User: The target is a DUF3887 domain-containing protein from Microbacteriaceae, and the binder is a 79-residue minibinder.

Target: MSDDLYELATRLYRDVGGIIASPVLQEADQPLDRIAAVRALGDQTTAMLSAAVLAARRSGVTWQQIGEVLGVSRQAAFQRFGRPEPVSGHEAEPLAAAEGAAVERATAVVNELARGSWQAVVDRFDDAMRARLSVDGLAAAWSQVVDAVGAFDHGGETRVSRASGFTITTTPLRFERDECTARISFWDDGRISGLFILAGSPS

Starting design: SSNIPRRYYVIVGGFRYVVDVYFDPEEGTSTVANIKNLDPDDPDAPKILFLTFSLRDVDEDDPDYVREQIEEKLDALLR

Backbone model:
Amino acid sequence: MSDDLYELATRLYRDVGGIIASPVLQEADQPLDRIAAVRALGDQTTAMLSAAVLAARRSGVTWQQIGEVLGVSRQAAFQRFGRPEPVSGHEAEPLAAAEGAAVERATAVVNELARGSWQAVVDRFDDAMRARLSVDGLAAAWSQVVDAVGAFDHGGETRVSRASGFTITTTPLRFERDECTARISFWDDGRISGLFILAGSPS
Amino acid sequence: SSNIPRRYYVIVGGFRYVVDVYFDPEEGTSTVANIKNLDPDDPDAPKILFLTFSLRDVDEDDPDYVREQIEEKLDALLR
């Protein structure tokens, strides 16, 4: 039994007792005070549920099992409880540093593709991409691009943009016969979550 | 199942696509692959030479949410 959950339950018990001992639930002349009191209890039960879910996860319970208990999908359970807490004391990297890191990662990937260093690129994939796009698959995909547009010559300047939950880099690619665009998306941990090659210059 | 994808039809930027999604039900992750533009003769359509990307926190049993996540990421990555 988690000490955190016991402490939260004890606090909830005291707070309910205090509300029952007061007139706040029975007297209607202070309706905003009633809402505030009930909301505070709601916040405490939400914290307790989150603590219980976290403890189950630490014990090896899957999100599918948690979803079944809660009457929601695995996805809904993860969305509600699996996100990192918003952190007032934990800051994201400064925007300029995060953009520089994304540029460096995208530049490395383009260079590794150009050199045929397929394993180095695959090592940057997240687990889902690695499961579906092998070294041989990546090599074959690059060979098909080269067949269509000729030998790779050089990459241009990488631009960075931000989407919800991931970072996108856009790199113009010059090939012998045409220009293409590489778009590479990264999770916040720096792993590749997507790899796109488009014909034509980036817009 | 790991080797049998689910097929999704989506509309992004005014263009119709079909994609395959391979699910990992234990981790709640998936991989989108095998994209095909269903309007290939439109000169304004993006010409995709290669595309693979992952989704997180999607459930095969919630196809509307899966489609929404595919559309969001494709919109960001295609335009």
């Amino acid at each position: 039994m988690s000490d955190d959950l016991y402490e939260l339950a004890t606090r909830l018990y005291r707070d309910v007792g205090g509300i029952i001992a007061s007139p706040v639930l029975q007297e209607a002349d202070q309706p905003l005070d009633r809402i505030a009191a009930v909301r505070a209890l709601g916040d405490q039960t939400t914290a307790m549920l989150s603590a219980a879910v976290l403890a189950a996860r630490r014990s090896g319970v899957t999100w599918q099992q948690i979803g079944e208990v809660l009457g929601v999908s695995r996805q809904a359970a993860f969305q509600r409880f699996g996100r990192p807490e918003p952190v007032s004391g934990h800051e994201a990297e400064p925007l300029a540093a995060a953009e520089g890191a994304a540029v460096e990662r995208a530049t490395a990937v383009v260079n590794e593709l150009a050199r045929g260093s397929w394993q180095a690129v695959v090592d940057r994939f997240d687990d889902a991409m690695r499961a579906r796009l092998s070294v041989d698959g990546l090599a074959a995909a690059w060979s098909q691009v080269v067949d269509a547009v000729g030998a790779f010559d050089h990459g241009g300047e990488t631009r960075v943009s931000r989407a919800s939950g991931f970072t996108i880099t856009t790199t113009p690619l010059r090939f012998e016969r045409d220009e293409c665009t590489a778009r590479i998306s990264f999770w916040d941990d720096g792993r590749i979550s997507g790899l796109f090659i488009l014909a034509g210059s980036p817009s | 199942s790991s080797n049998i994808p689910r097929r999704y039809y989506v509309i992004v930027g005014g263009f119709r696509y079909v994609v395959d999604v391979y699910f990992d039900p234990e981790e709640g992750t998936s991989t989108v692959a095998n994209i095909k533009n269903l309007d290939p003769d439109d000169p304004d359509a993006p010409k995709i030479l290669f595309l693979t990307f992952s989704l997180r926190d999607v459930d095969e049993d919630d196809p509307d949410y899966v489609r929404e996540q595919i559309e969001e990421k494709l919109d960001a990555l295609l335009r």

How does this design sit on the target?

Model: Its fourth strand pairs with a target strand, with backbone hydrogen bonds from binder L49 and F50 to target I197, T52 to L195, and S54 to S193. The binder's helix lays K73, L74, A76, L77 and L78 across a patch formed by target F166, I168, F196 and L198, while binder Y22 and T31 rest against target R132. All structures and binding effects here, however believable, are computed rather than measured. Each mutant is built on the best design so far, called the template.

User: What does Y22D/S54H do?

Model: Y22D/S54H is predicted to be severely damaging, so the starting design remains the template. There, binder Y22 lies against target R132, and binder S54 hydrogen-bonds to target D126 and S193. The mutant cannot be placed reliably on the target. Histidine may be too bulky for the serine's polar niche, but the effects of the two mutations cannot be separated.

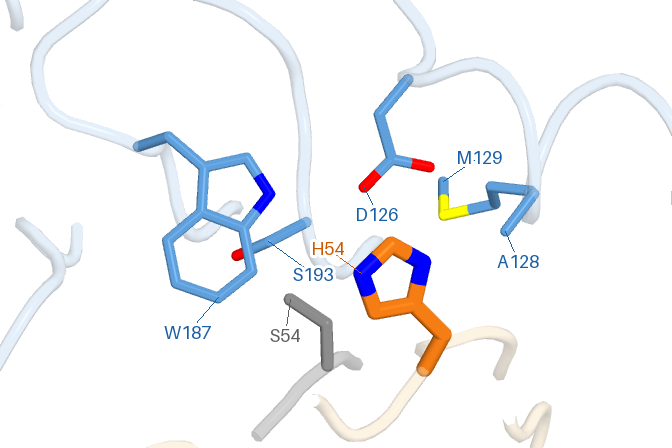
S54H is shown with target D126, A128, M129, W187 and S193, with the old side chain gray, the new one orange and target residues blue. Each close-up shows one of several predicted models, with close polar atoms joined by dashes; only those that persist from model to model count as bonds in the text.

User: What about G28N?

Model: G28N comes out ahead in the prediction and becomes the template. Neither glycine nor asparagine keeps a steady hold on the target from this spot in the third strand. Elsewhere, binder R56 gains a salt bridge with target D189, so any benefit is probably indirect.

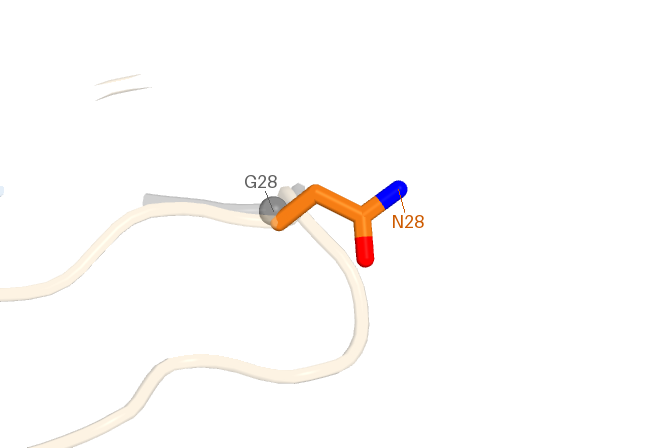
G28N is shown with no target residue close enough to draw.

User: How does S30A/T52I fare?

Model: S30A/T52I is predicted to be advantageous, and both mutations join the template. Binder position 30 only grazes target A128, before and after. Position 52 keeps its backbone bond to target L195, but its side chain moves from target M129 to R132 and L133. The pose shifts too: binder I48 gains target F196, while binder I11 and G14 lose contacts with target R57, R58 and W63. Isoleucine plausibly suits the greasy L133 better than threonine does, though neither mutation is tested alone.

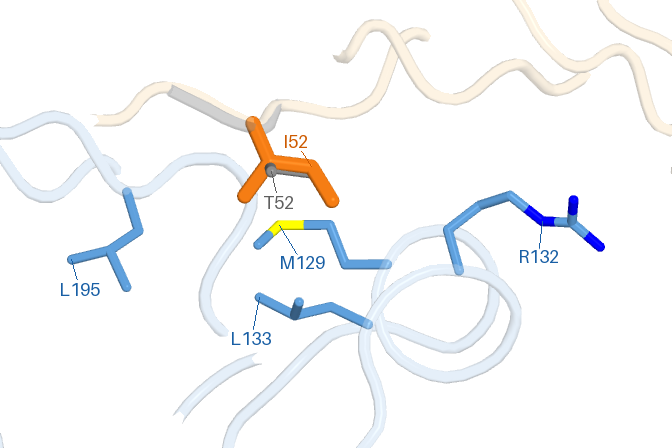
T52I is shown with target M129, R132, L133 and L195.

User: And E72D, in the helix?

Model: E72D is predicted to be tolerated, with no gain, so the template keeps E72. The glutamate leans on target F78, whereas the shorter aspartate has no lasting contact, which suggests that this packing contributes little.

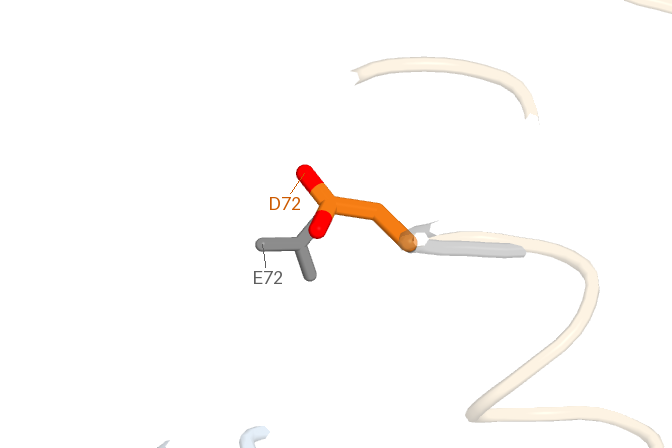
E72D is shown with no target residue in drawing range.

User: What happens with Y22Q/Y65W?

Model: Y22Q/Y65W comes out level in the prediction and is not kept. Binder Q22 still lies against target R132 and adds a hydrogen bond to it. In the helix, Y65 only brushes target R57 and W63, while W65 packs against target R83. Binder N28 gains a hydrogen bond to target R74, and binder T31 switches its hydrogen bond from target A128 to R132. In this pairing at least, position 22 can do without an aromatic ring.

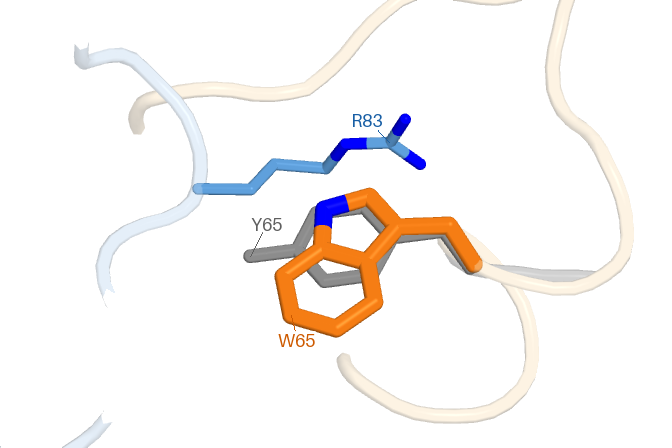
Y65W is shown with target R83.

User: What does N3D do?

Model: N3D is predicted to be tolerated, and the template stays as it is. The asparagine, in the binder's opening loop, hardly reaches target R132, whereas aspartate forms a salt bridge with it. The charges match, but such a pair may only repay the cost of displacing water.

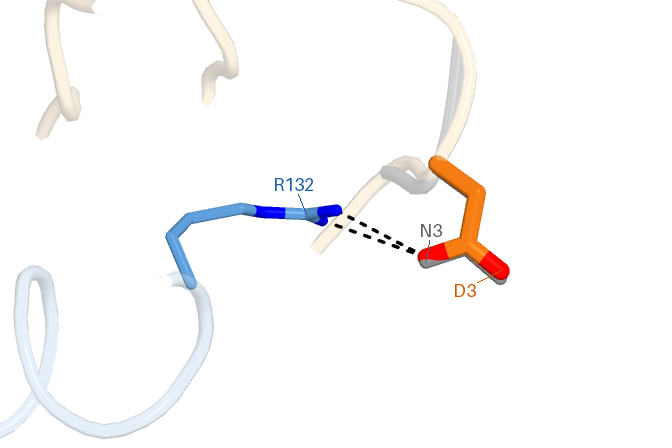
N3D is shown with target R132.

User: And R79Q, at the other end?

Model: R79Q makes no real difference in the prediction, so R79 stays. The binder's last residue hydrogen-bonds through its backbone to target R183, and with glutamine only a glancing contact remains. That terminal bond appears dispensable.

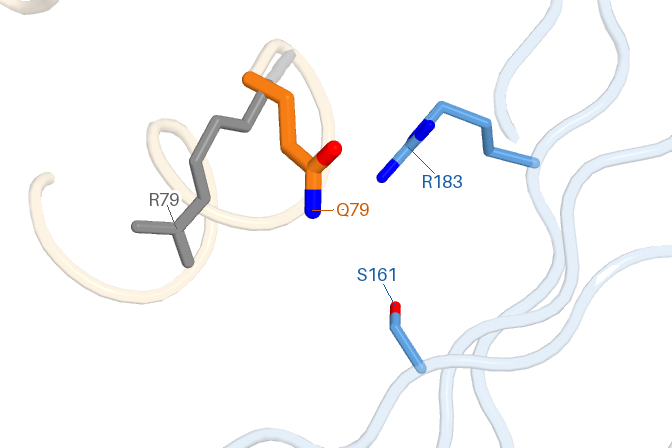
R79Q is shown with target S161 and R183.

User: How about K47E/F50I?

Model: K47E/F50I is predicted to be tolerated but is not carried forward. Binder loop position 47 keeps its backbone bond to target A199 despite the charge reversal. Binder I50 preserves the strand pairing with target I197 and the packing against A141 and L195, exchanging L133 for side-chain contact with V145 and I197. As the pose shifts, binder F53 replaces I48 against target F196, and binder L78 trades its bond to target R183 for packing on L198. The pocket around position 50 seems to accept either hydrophobic shape.

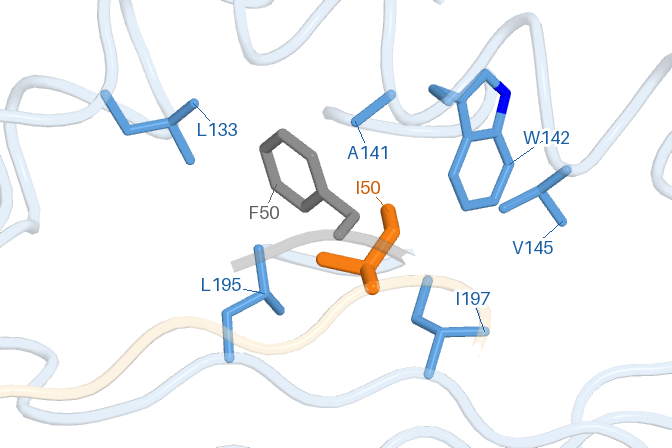
F50I is shown with target L133, A141, W142, V145, L195 and I197.

User: What does R56A do?

Model: R56A comes out even in the prediction, and the template retains arginine. Both side chains sit against target W187 from the binder's fourth strand, so arginine's length and charge seem unnecessary in this template.

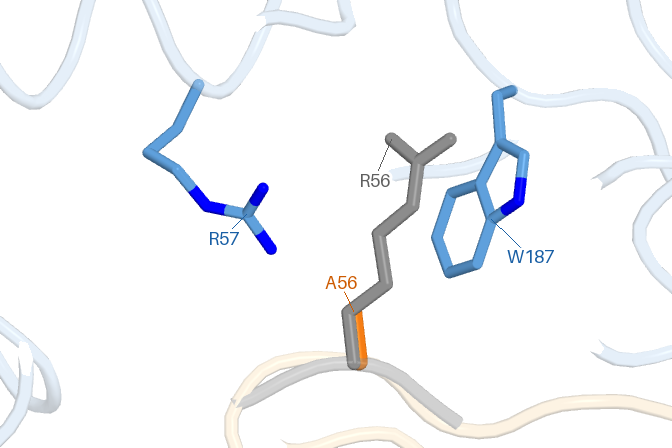
R56A is shown with target R57 and W187.

User: And R56L?

Model: R56L comes out far behind in the prediction and is dropped. Arginine rests on target W187, but the mutant has no trustworthy pose from which to read contacts. Since alanine is tolerated, lost charge alone cannot be the cause. Leucine's branched bulk may fit poorly where a slender or small side chain is accepted.

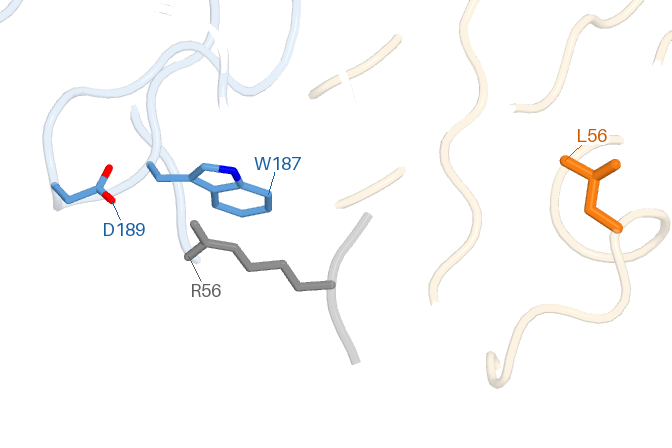
R56L is shown laid onto the earlier design's pose, with target W187 and D189.

User: What about Y65R?

Model: Y65R is predicted to be tolerated, leaving the template unchanged. Tyrosine only skims target R57 and W63, and arginine finds no steady partner, although the pose shifts. This helix position looks peripheral.

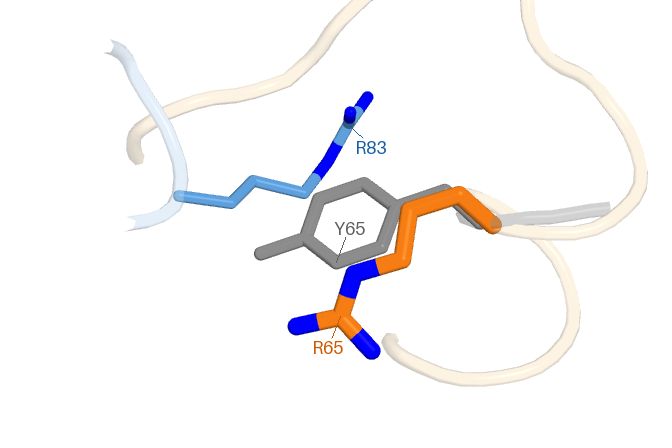
Y65R is shown with target R83.

User: How does L51G fare?

Model: L51G is predicted to be advantageous and enters the template. Leucine in the binder's fourth strand packs against target F196, while glycine only just meets L195 and F196. However, binder I35, F53 and L74 all gain contact with F196, and binder L78 loses its backbone bond to target R183. A reasonable inference is that removing the leucine makes room for other hydrophobic side chains to close around the target's ring.

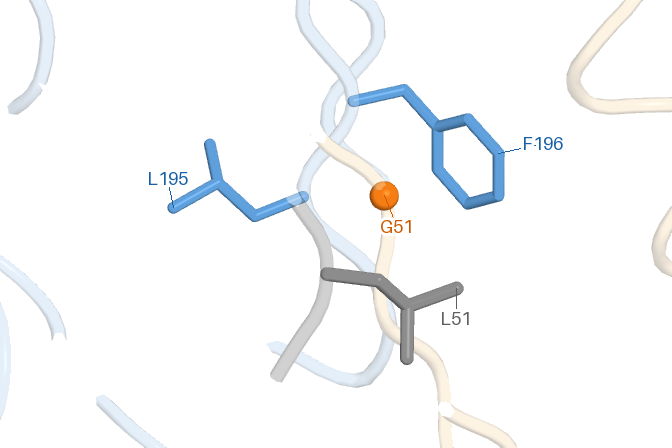
L51G is shown with target L195 and F196.

User: What does I48V do?

Model: In the prediction, I48V comes out level, so I48 remains. From the loop before the fourth strand, either side chain reaches target F196 and L198, and isoleucine's extra carbon seems to matter little.

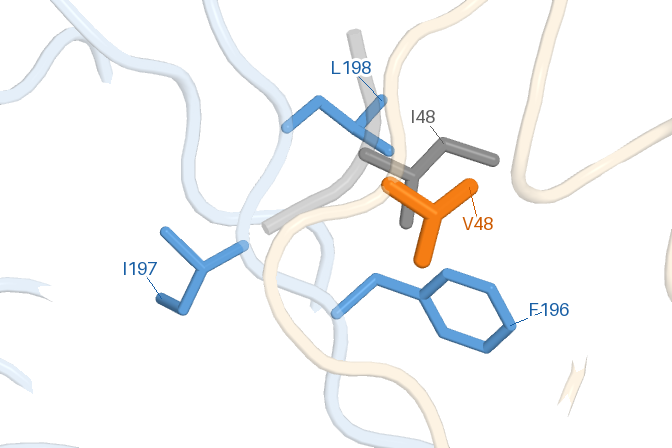
I48V is shown with target F196, I197 and L198.

User: And L55S?

Model: L55S is predicted to be tolerated and is not adopted. Although it sits in the pairing strand, leucine makes only marginal contact with target W187, and serine has no steady contact. There is probably little to lose at the interface here.

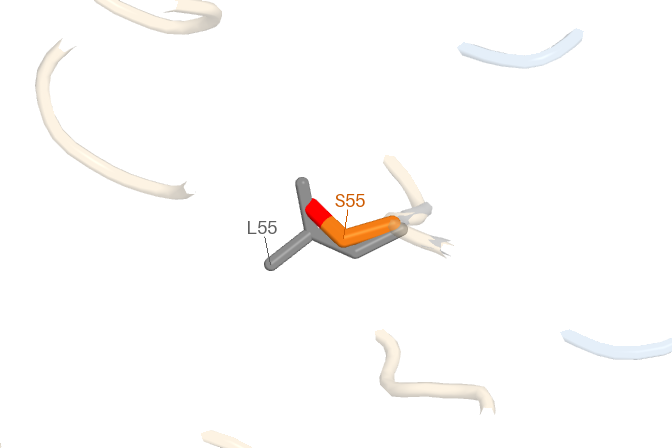
L55S is shown with no target residue near enough to include.

User: What happens with R79K?

Model: R79K ties with the template in the prediction, so arginine stays. Lysine keeps the backbone bond to target R183 and loses the one to S203. The pose shifts, bringing binder I11 against target R58 and letting binder G14 hydrogen-bond to target R57 and W63, with no net predicted benefit.

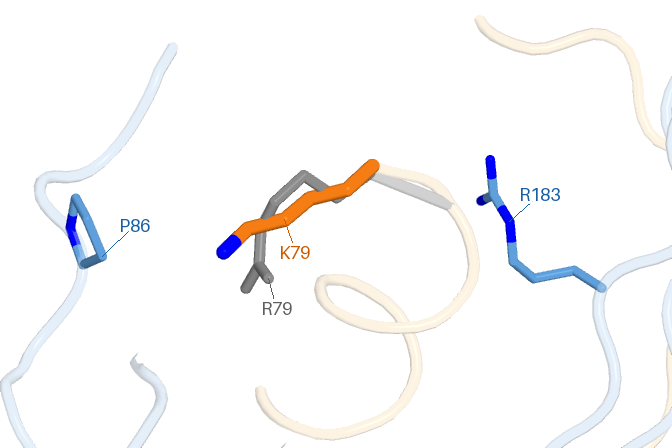
R79K is shown with target P86 and R183.

User: Which design is best overall?

Model: The design carrying G28N/S30A/L51G/T52I, which comes out far ahead of the start in the prediction and has a confidently modelled interface.

Final design: SSNIPRRYYVIVGGFRYVVDVYFDPEENTATVANIKNLDPDDPDAPKILFGIFSLRDVDEDDPDYVREQIEEKLDALLR

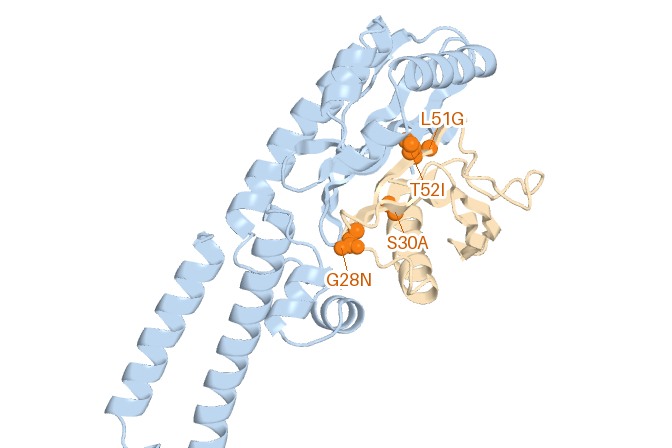
The final complex is shown with the target pale blue, the binder pale orange and the side chains that differ from the start as orange spheres.

User: What does this target want from a binder?

Model: The predictions favor backbone pairing from binder positions 47, 49, 50, 52 and 54 to the target strand running from S193 to A199. Hydrophobic side chains back it up: binder L49 near target V145, phenylalanine or isoleucine at 50 near target A141, and I52, which arrives together with A30, against target L133. They also favor glycine at 51, with binder I35, I48, F53, L74, L77 and L78 gathered around target F196, and asparagine at 28, for no reason evident in its own contacts.

At the polar edge, the best model has binder S54 bonded to target D126, binder K73 to target S193, and binder Y22 and T31 against target R132. Arginine or alanine suits position 56 beside target W187. The predictions argue against leucine there and against the Y22D/S54H combination, and they show no gain from the substitutions tried at binder positions 3, 55, 65, 72 and 79.